The starting design is an 85-residue minibinder of three helices, modelled against a ferritin/DPS domain-containing protein from Pseudomonadota. Its third helix lies along the target and supplies most of the interface, with support from the other two. Every structure and binding outcome described here is computed rather than measured.

Target sequence: MGSAKRFRSAPECYASALAIEHEAARRYREFAELLEDHGDRRTAALLRELAHFQEERVAALLTRSKGLALPQLEAWRYSWIDDAPPDKVAHELVYHLMTPHDALAIALGAERRAAAFFRQVGADAEDAGLARLAAEIVEEDEHQIARIEEAIARVPRPFRYGEDYEAFVMC

Starting binder sequence: FTLYDLLAEIQYVRDSIDGSSLSDADKEEFKRDLERLRRAVERMIAALEETGDEEEEERAEEFKYNILREIYVIILEAAWALKFQ

The predicted pose of the binder on its target:
């Protein structure tokens, strides 16, 4: 990886990290509430713990970025989730149909992308404080990844149309 | 909504991914999943045209919501990937 360098300024890194951690915290709490309502207490508890860690990271990032002029990130991609469904009622119903596996898979992908991002931040950091923070986040993300992988192994995998052809045909 | 509405939604999400700032690798990954869903929807349409009895219609209803769920999982994953661009 890295035959071509991509430099981000420290303000850009902090802005991206804040956006990532804020969205993670919000989503994990929403998933935890939905799974609790479905009786999936173990998965809900894990997601609440993840949300808590993300909230603490937001506080640390705000402290470390104090006095920097942080750029505003483009937000159009976040809002199209609400604008994409064929029907807003169907969107709400599908959100409530989310399985523990779906929630954990999304969280796993998010944590893996965050770990990769912060590895690159740490590798490129000109600021020792940013490099140290990035390393701490990577270590925690790797721990969370392992916890999520263990949790996924214990929940039912949903049927995936198109990959389970024989199961689909036999249904 | 109908199975044809799902095809339209899949195309809309695919076009949005193509127009985004996602990496080529991420675009290819998400489009592969969307193509899998598109083919599954077309197969269900074909099955309903061939039989269309009460049992098949009940199966199609459950199918529609499961496809929509998979579409929204893809949307959520793509939104996350965009934060890293």
């Amino acid at each position: 990886m890295g035959s071509a360098k991509r430099f981000r300024s420290a303000p850009e890194c902090y802005a991206s990290a804040l956006a990532i951690e804020h969205e993670a915290a919000r989503r994990y709490r929403e998933f935890a509430e939905l799974l609790e309502d479905h009786g999936d207490r173990r998965t809900a508890a894990l997601l609440r713990e993840l949300a808590h860690f993300q909230e603490e990271r937001v506080a640390a990032l705000l402290t470390r970025s104090k006095g920097l002029a942080l750029p505003q990130l483009e937000a159009w991609r976040y809002s199209w989730i609400d604008d994409a469904p064929p029907d807003k009622v169907a969107h709400e119903l599908v959100y409530h149909l989310m399985t523990p596996h779906d929630a954990l898979a999304i969280a796993l992908g998010a944590e893996r992308r965050a770990a990769a991002f912060f590895r690159q931040v740490g590798a490129d950091a000109e600021d020792a404080g940013l490099a140290r923070l990035a390393a701490e986040i990577v270590e925690e993300d790797e721990h969370q990844i392992a916890r999520i992988e263990e949790a996924i192994a214990r929940v039912p995998r949903p049927f995936r149309y198109g990959e389970d052809y024989e199961a689909f045909v036999m249904c | 909504f109908t199975l044809y509405d799902l095809l339209a939604e899949i195309q809309y999400v695919r076009d949005s991914i193509d127009g985004s700032s996602l990496s080529d690798a991420d675009k290819e990954e998400f489009k592969r999943d969307l193509e899998r869903l598109r083919r599954a929807v077309e197969r269900m349409i074909a099955a309903l045209e061939e039989t269309g009895d009460e049992e098949e219609e009940e199966r199609a209803e459950e199918f529609k919501y499961n496809i929509l769920r998979e579409i929204y999982v893809i949307i959520l994953e793509a939104a996350w990937a965009l934060k890293f661009q």

At the end of helix 3, binder Trp80, Lys83 and Phe84 meet a helical surface that includes target Ile20, Glu23, Ala110 and Phe117. The middle of the helix covers target Val94 and Ile106, while its earlier turns join Arg36 of helix 2 around Tyr161, on a target loop. This design is the first template, meaning the best design so far, on which each round's swaps are made.

## Round 1: position 83

Swapping Lys83 to Met is predicted to stabilize the complex. Near the end of helix 3, the lysine rests against target Glu23 and Tyr78 without forming a salt bridge. Methionine keeps the Glu23 contact and reaches target Ile20 and Trp76, suggesting that an uncharged, flexible chain suits this partly hydrophobic patch. Met83 enters the template.

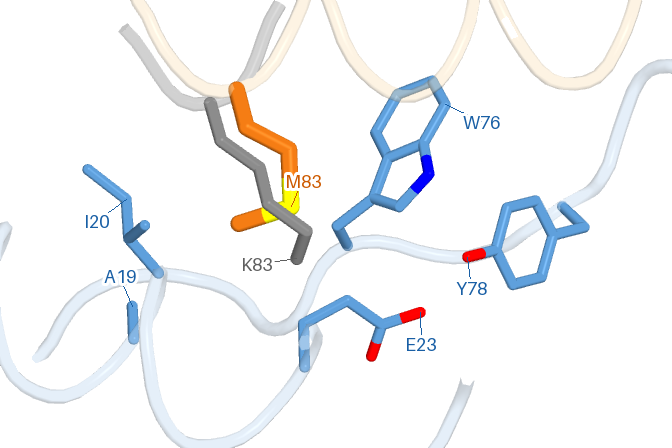
Lys83 to Met, with the old side chain in gray, the new one in orange, and target residues including Ile20, Glu23 and Trp76 in blue. Each close-up shows one of several predicted models, with close polar atoms joined by dashes; the description keeps to bonds found in a majority of the models.

## Round 2: positions 23, 63 and 84

Ser23 to Ala, Phe63 to Val and Phe84 to Leu together underperform in silico. Binder position 23, in a loop, has no persistent target contact in either form. Val63 still touches target Tyr161, and Leu84 keeps the phenylalanine's target partners, Ile20, Arg113, Ala114 and Phe117. Elsewhere, binder Glu70 loses a salt bridge to target Arg160. Leucine may fill its site less fully than a ring does, but the contacts single out no swap. The template is unchanged.

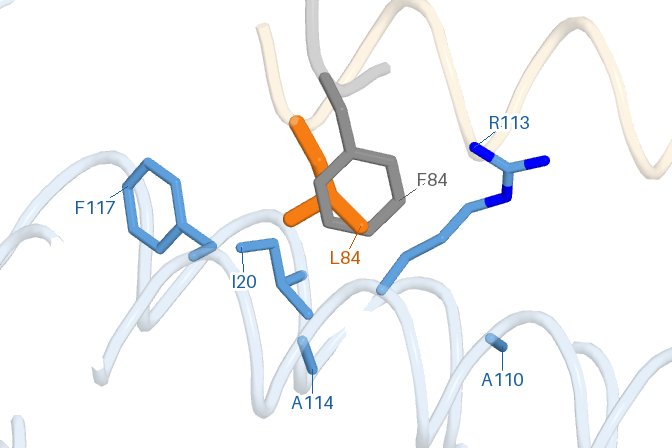
Phe84 to Leu among target Ile20, Arg113, Ala114 and Phe117.

## Round 3: position 80

With Trp80 to Phe, predicted affinity stays about the same. Both rings extend from helix 3 onto target Glu23, Ala24 and Ala110, so the extra size and hydrogen-bond donor of tryptophan appear to add little. The template keeps Trp80.

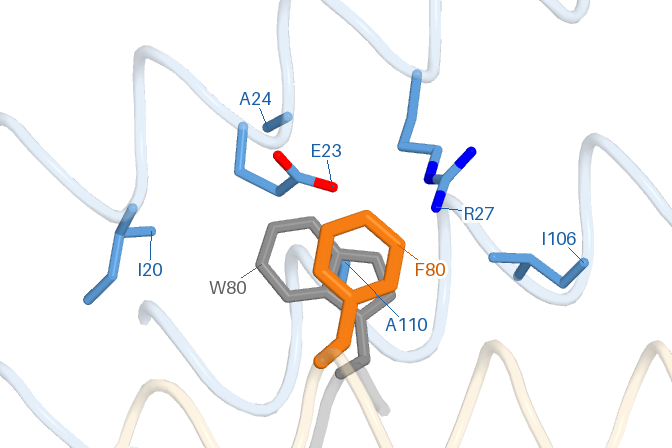
Trp80 to Phe beside target Glu23, Ala24 and Ala110.

## Round 4: positions 65, 77 and 84

The combination of Tyr65 to Thr, Glu77 to Thr and Phe84 to His, all in helix 3, is strongly disfavored by the calculation. Tyr65 lies against target Leu93 and Leu97 in the template, whereas threonine reaches only Leu97. Position 77 only grazes the target either way. His84 retains the phenylalanine's neighbours and adds a hydrogen bond to the backbone of target Ala114. Placing more polar groups on two largely hydrophobic patches plausibly costs more than this bond returns. None of the swaps is kept.

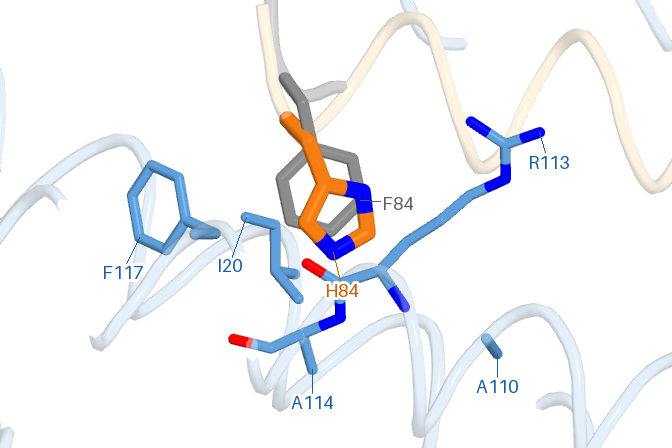
Phe84 to His with target Ile20, Arg113, Ala114 and Phe117.

## Round 5: positions 66, 70 and 80

Asn66 to Asp, Glu70 to Gln and Trp80 to Asn are jointly expected to enhance affinity. Asp66 stays against target Tyr161 and now hydrogen-bonds to it. Gln70 gives up the glutamate's salt bridge to target Arg160 and its bond to the Tyr161 backbone, instead bonding to the backbone of target Phe159 and leaning on Tyr161. Unlike a carboxylate, its amide can donate a hydrogen bond. Further along helix 3, Asn80 touches only target Ala110.

A better polar fit to the target loop may explain the gain, although no swap is tested alone. All three pass into the template.

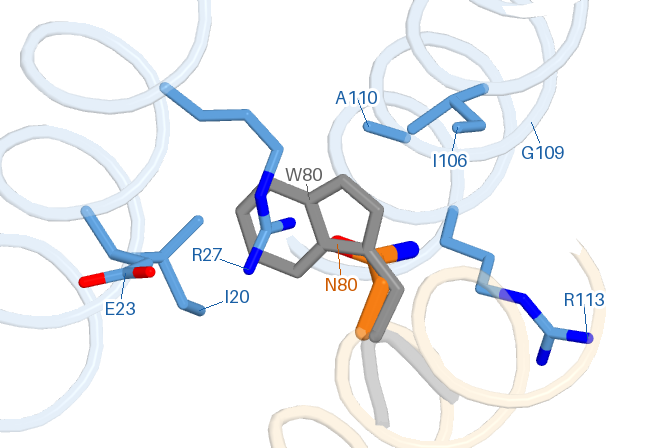
Trp80 to Asn near target Glu23, Ala110 and Arg113.

## Round 6: positions 26, 72 and 83

After Asp26 to Ile, Tyr72 to Phe and Met83 to Pro, predicted affinity decreases sharply. Isoleucine removes the salt bridge between helix 2 and target Arg113. Phe72 covers target Val94, Tyr95 and Met98 just as the tyrosine does. Pro83 leaves target Ile20 and Glu23 for Trp76 and, lacking a backbone NH, may also distort the end of helix 3. The lost charge pair and the proline are the likelier causes, and the template stands.

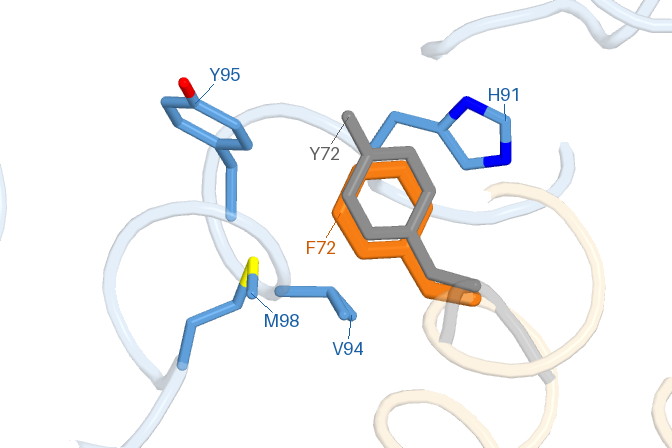
Tyr72 to Phe against target His91, Val94, Tyr95 and Met98.

## Round 7: position 36

Arg36 to Leu, made alone, is predicted to destabilize the complex. Although close to the like-charged target Arg160, this helix 2 arginine lies along target Tyr161 and Gly162 and hydrogen-bonds to the Tyr161 backbone. Leucine keeps only Gly162, and binder Ala40 also loses touch with Tyr161. The arginine's reach and polar tip together seem to outweigh any repulsion, and it stays in the template.

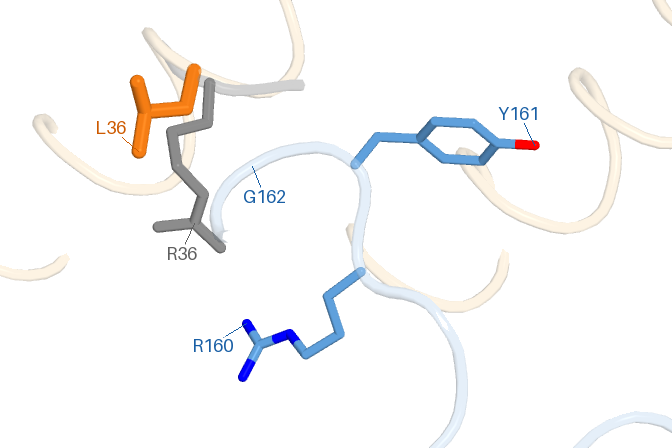
Arg36 to Leu beside target Arg160, Tyr161 and Gly162.

## Round 8: positions 63, 68 and 85

The variant carrying Phe63 to Ser, Leu68 to Ile and Gln85 to Arg underperforms by a wide margin in silico. Ser63 no longer reaches target Tyr161, and the hydrogen bonds to that residue from binder Arg36 and Asp66 disappear. Ile68, branched closer to the backbone than leucine, loses target Val94. The terminal Arg85 gains a salt bridge to target Glu74, apparently too little to offset the losses along helix 3. The swaps are discarded.

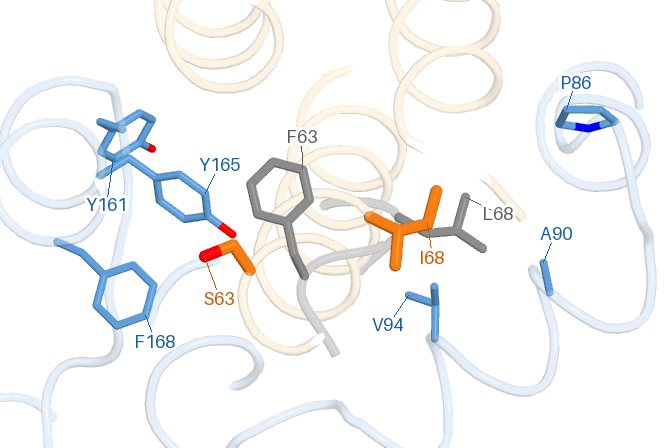
Leu68 to Ile and Phe63 to Ser, with target residues including Val94 and Tyr161.

## Round 9: positions 59, 78 and 84

Arg59 to Phe, Ala78 to Leu and Phe84 to Val, all in helix 3, are expected to reduce affinity. Phe59 finds target Tyr161 and Phe168, where the arginine has no lasting contact. However, Leu78 loses the alanine's contact with target Trp80, and the smaller Val84 no longer reaches target Ala114. The binder also shifts on the target, which makes the loss hard to assign. The template is retained.

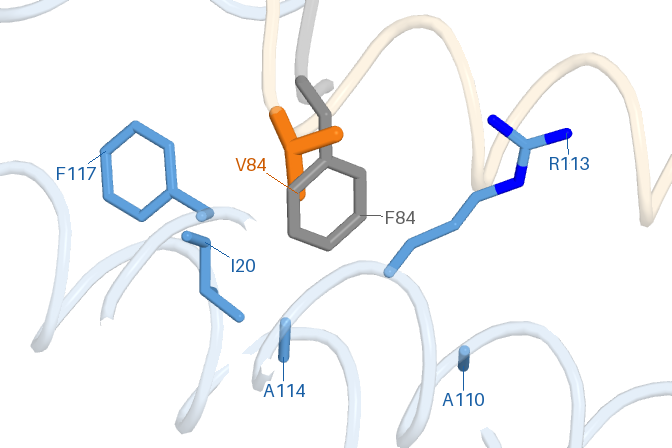
Phe84 to Val among target Ile20, Arg113, Ala114 and Phe117.

## Round 10: positions 65, 68 and 81

Together, Tyr65 to Phe, Leu68 to Arg and Ala81 to Glu are predicted to destabilize the complex severely. In the template, these helix 3 positions touch target Leu97, Val94 and Arg113, respectively. The variant cannot be placed reliably, so its contacts are unknown. A charged arginine facing hydrophobic Val94 is one possible cause. Nothing is carried forward.

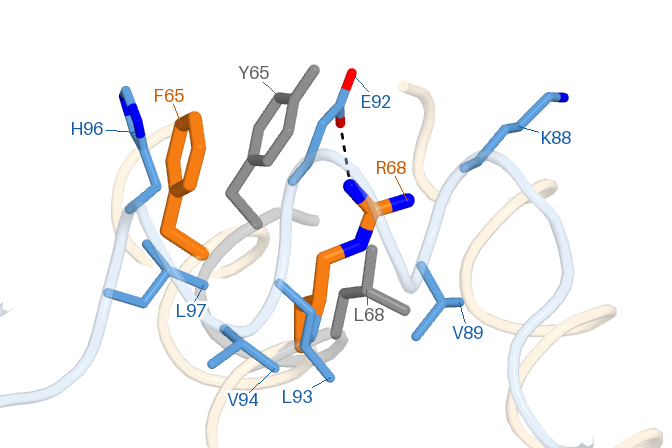
Leu68 to Arg and Tyr65 to Phe, with target residues including Leu93, Val94 and Leu97.

## Round 11: positions 36, 69 and 76

Arg36 to Met, Arg69 to Phe and Leu76 to Trp are heavily disfavored by the calculation. Met36 touches target Gly162 and Glu163 but lets go of Tyr161. In mid-helix 3, Phe69 keeps the arginine's contacts with target Val94 and Leu97, yet sets a nonpolar ring against target Asp102 in place of a salt bridge. Trp76 meets target Met98 and Ile106, as leucine does. Hydrophobic bulk seems a poor substitute for the two arginines, and the template remains as it is.

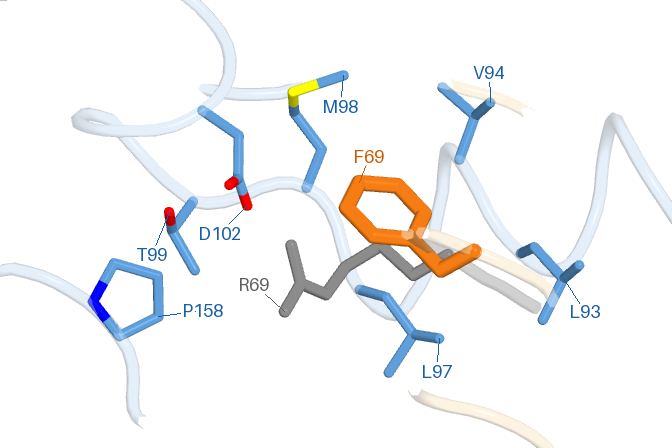
Arg69 to Phe near target Val94, Leu97, Met98 and Asp102.

## Round 12: positions 36, 67 and 80

With Arg36 to Lys, Ile67 to Val and Asn80 to Asp, predicted affinity decreases. Lys36 pairs with target Glu163 but leaves Tyr161, which the shortened Val67 now only brushes. Asp80 forms a salt bridge to target Arg113 while binder Asp26 loses its own, so one bridge simply replaces another. A looser hold on Tyr161 may account for the result, and the swaps are not adopted.

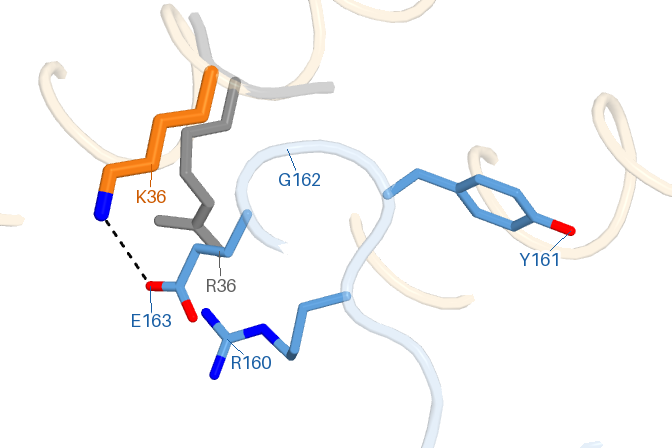
Arg36 to Lys alongside target Arg160, Tyr161, Gly162 and Glu163.

## Round 13: positions 63, 65 and 72

Combining Phe63 to Glu, Tyr65 to Ala and Tyr72 to Arg is expected to reduce affinity greatly. Between them, these helix 3 rings cover target Tyr161, Leu97, Val94, Tyr95 and Met98 in the template. No dependable bound arrangement emerges for the variant, perhaps because charged or very small side chains strip away too much hydrophobic surface. The template is again unchanged.

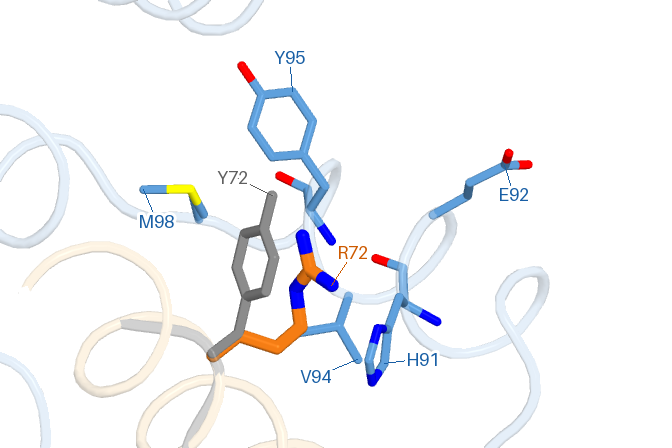
Tyr72 to Arg, with the variant laid onto the template's pose, beside target His91, Val94, Tyr95 and Met98.

## Round 14: position 67

On its own, Ile67 to Val performs about as well as the template in silico. Valine, one carbon smaller, still rests on target Tyr161, and binder Leu37 gains a contact there. The loss in round 12 therefore probably involves the other swaps. Binder Arg36 also loses its hydrogen bond to the Tyr161 backbone here, suggesting that its value goes beyond that one bond. Ile67 remains in the template.

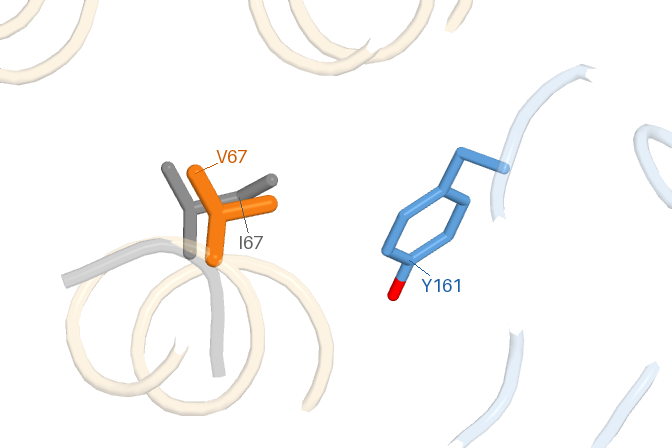
Ile67 to Val next to target Tyr161.

## Round 15: positions 21, 47 and 63

The design with Ser21 to Pro, Ala47 to Glu and Phe63 to Val outperforms the template in silico. Pro21 lightly touches target Trp76, unlike the serine, and may stiffen its binder loop. Position 47, in helix 2, makes no stable target contact before or after. Val63 preserves the contact with target Tyr161, joined by binder Leu37. These modest changes do not clearly explain the gain, and Val63 also appears in the disfavored variant of round 2. All three swaps are kept.

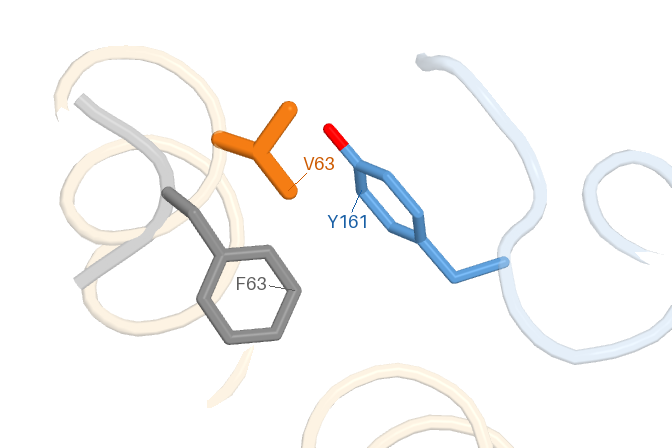
Phe63 to Val beside target Tyr161.

## The resulting design

The design from round 15 is the best overall, with predicted affinity far above that of the start and a confidently modelled interface. It carries Pro21, Glu47, Val63, Asp66, Gln70, Asn80 and Met83.

Final binder sequence: FTLYDLLAEIQYVRDSIDGSPLSDADKEEFKRDLERLRRAVERMIAELEETGDEEEEERAEEVKYDILRQIYVIILEAANALMFQ

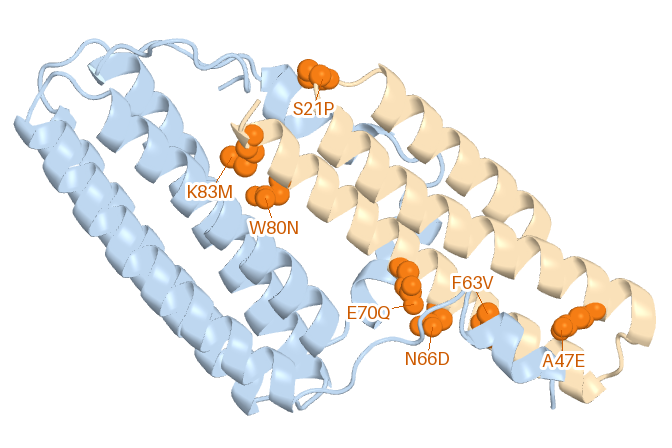
The whole final complex, with the target in pale blue, the binder in pale orange and the side chains that differ from the start as orange spheres.

## What the target asks of a binder

The predictions favor a binder that holds three neighbouring regions. Around target Tyr161, they favor nonpolar side chains at binder positions 63 and 67, where valine can suffice, together with hydrogen-bonding Arg36, Asp66 and Gln70. Over the patch formed by target Val94, Leu97 and Ile106, they favor aromatic or aliphatic residues at 65, 68, 72 and 76, with Arg69 paired to target Asp102. Near target Ile20 and Phe117, they favor Met83 and Phe84, with Asp26 paired to target Arg113. Binder position 80 does not appear to need a large ring.

Among these preferences, only Met83 and Arg36 are established by single swaps that change the predicted outcome, and the rest are largely inferred from combinations. On that evidence, the calculations disfavor replacing Arg36, Arg69 or Phe84, putting proline at 83, and introducing charged or small polar residues at 63, 65, 68 or 72. New salt bridges are not predicted to compensate when the hold on target Tyr161 loosens.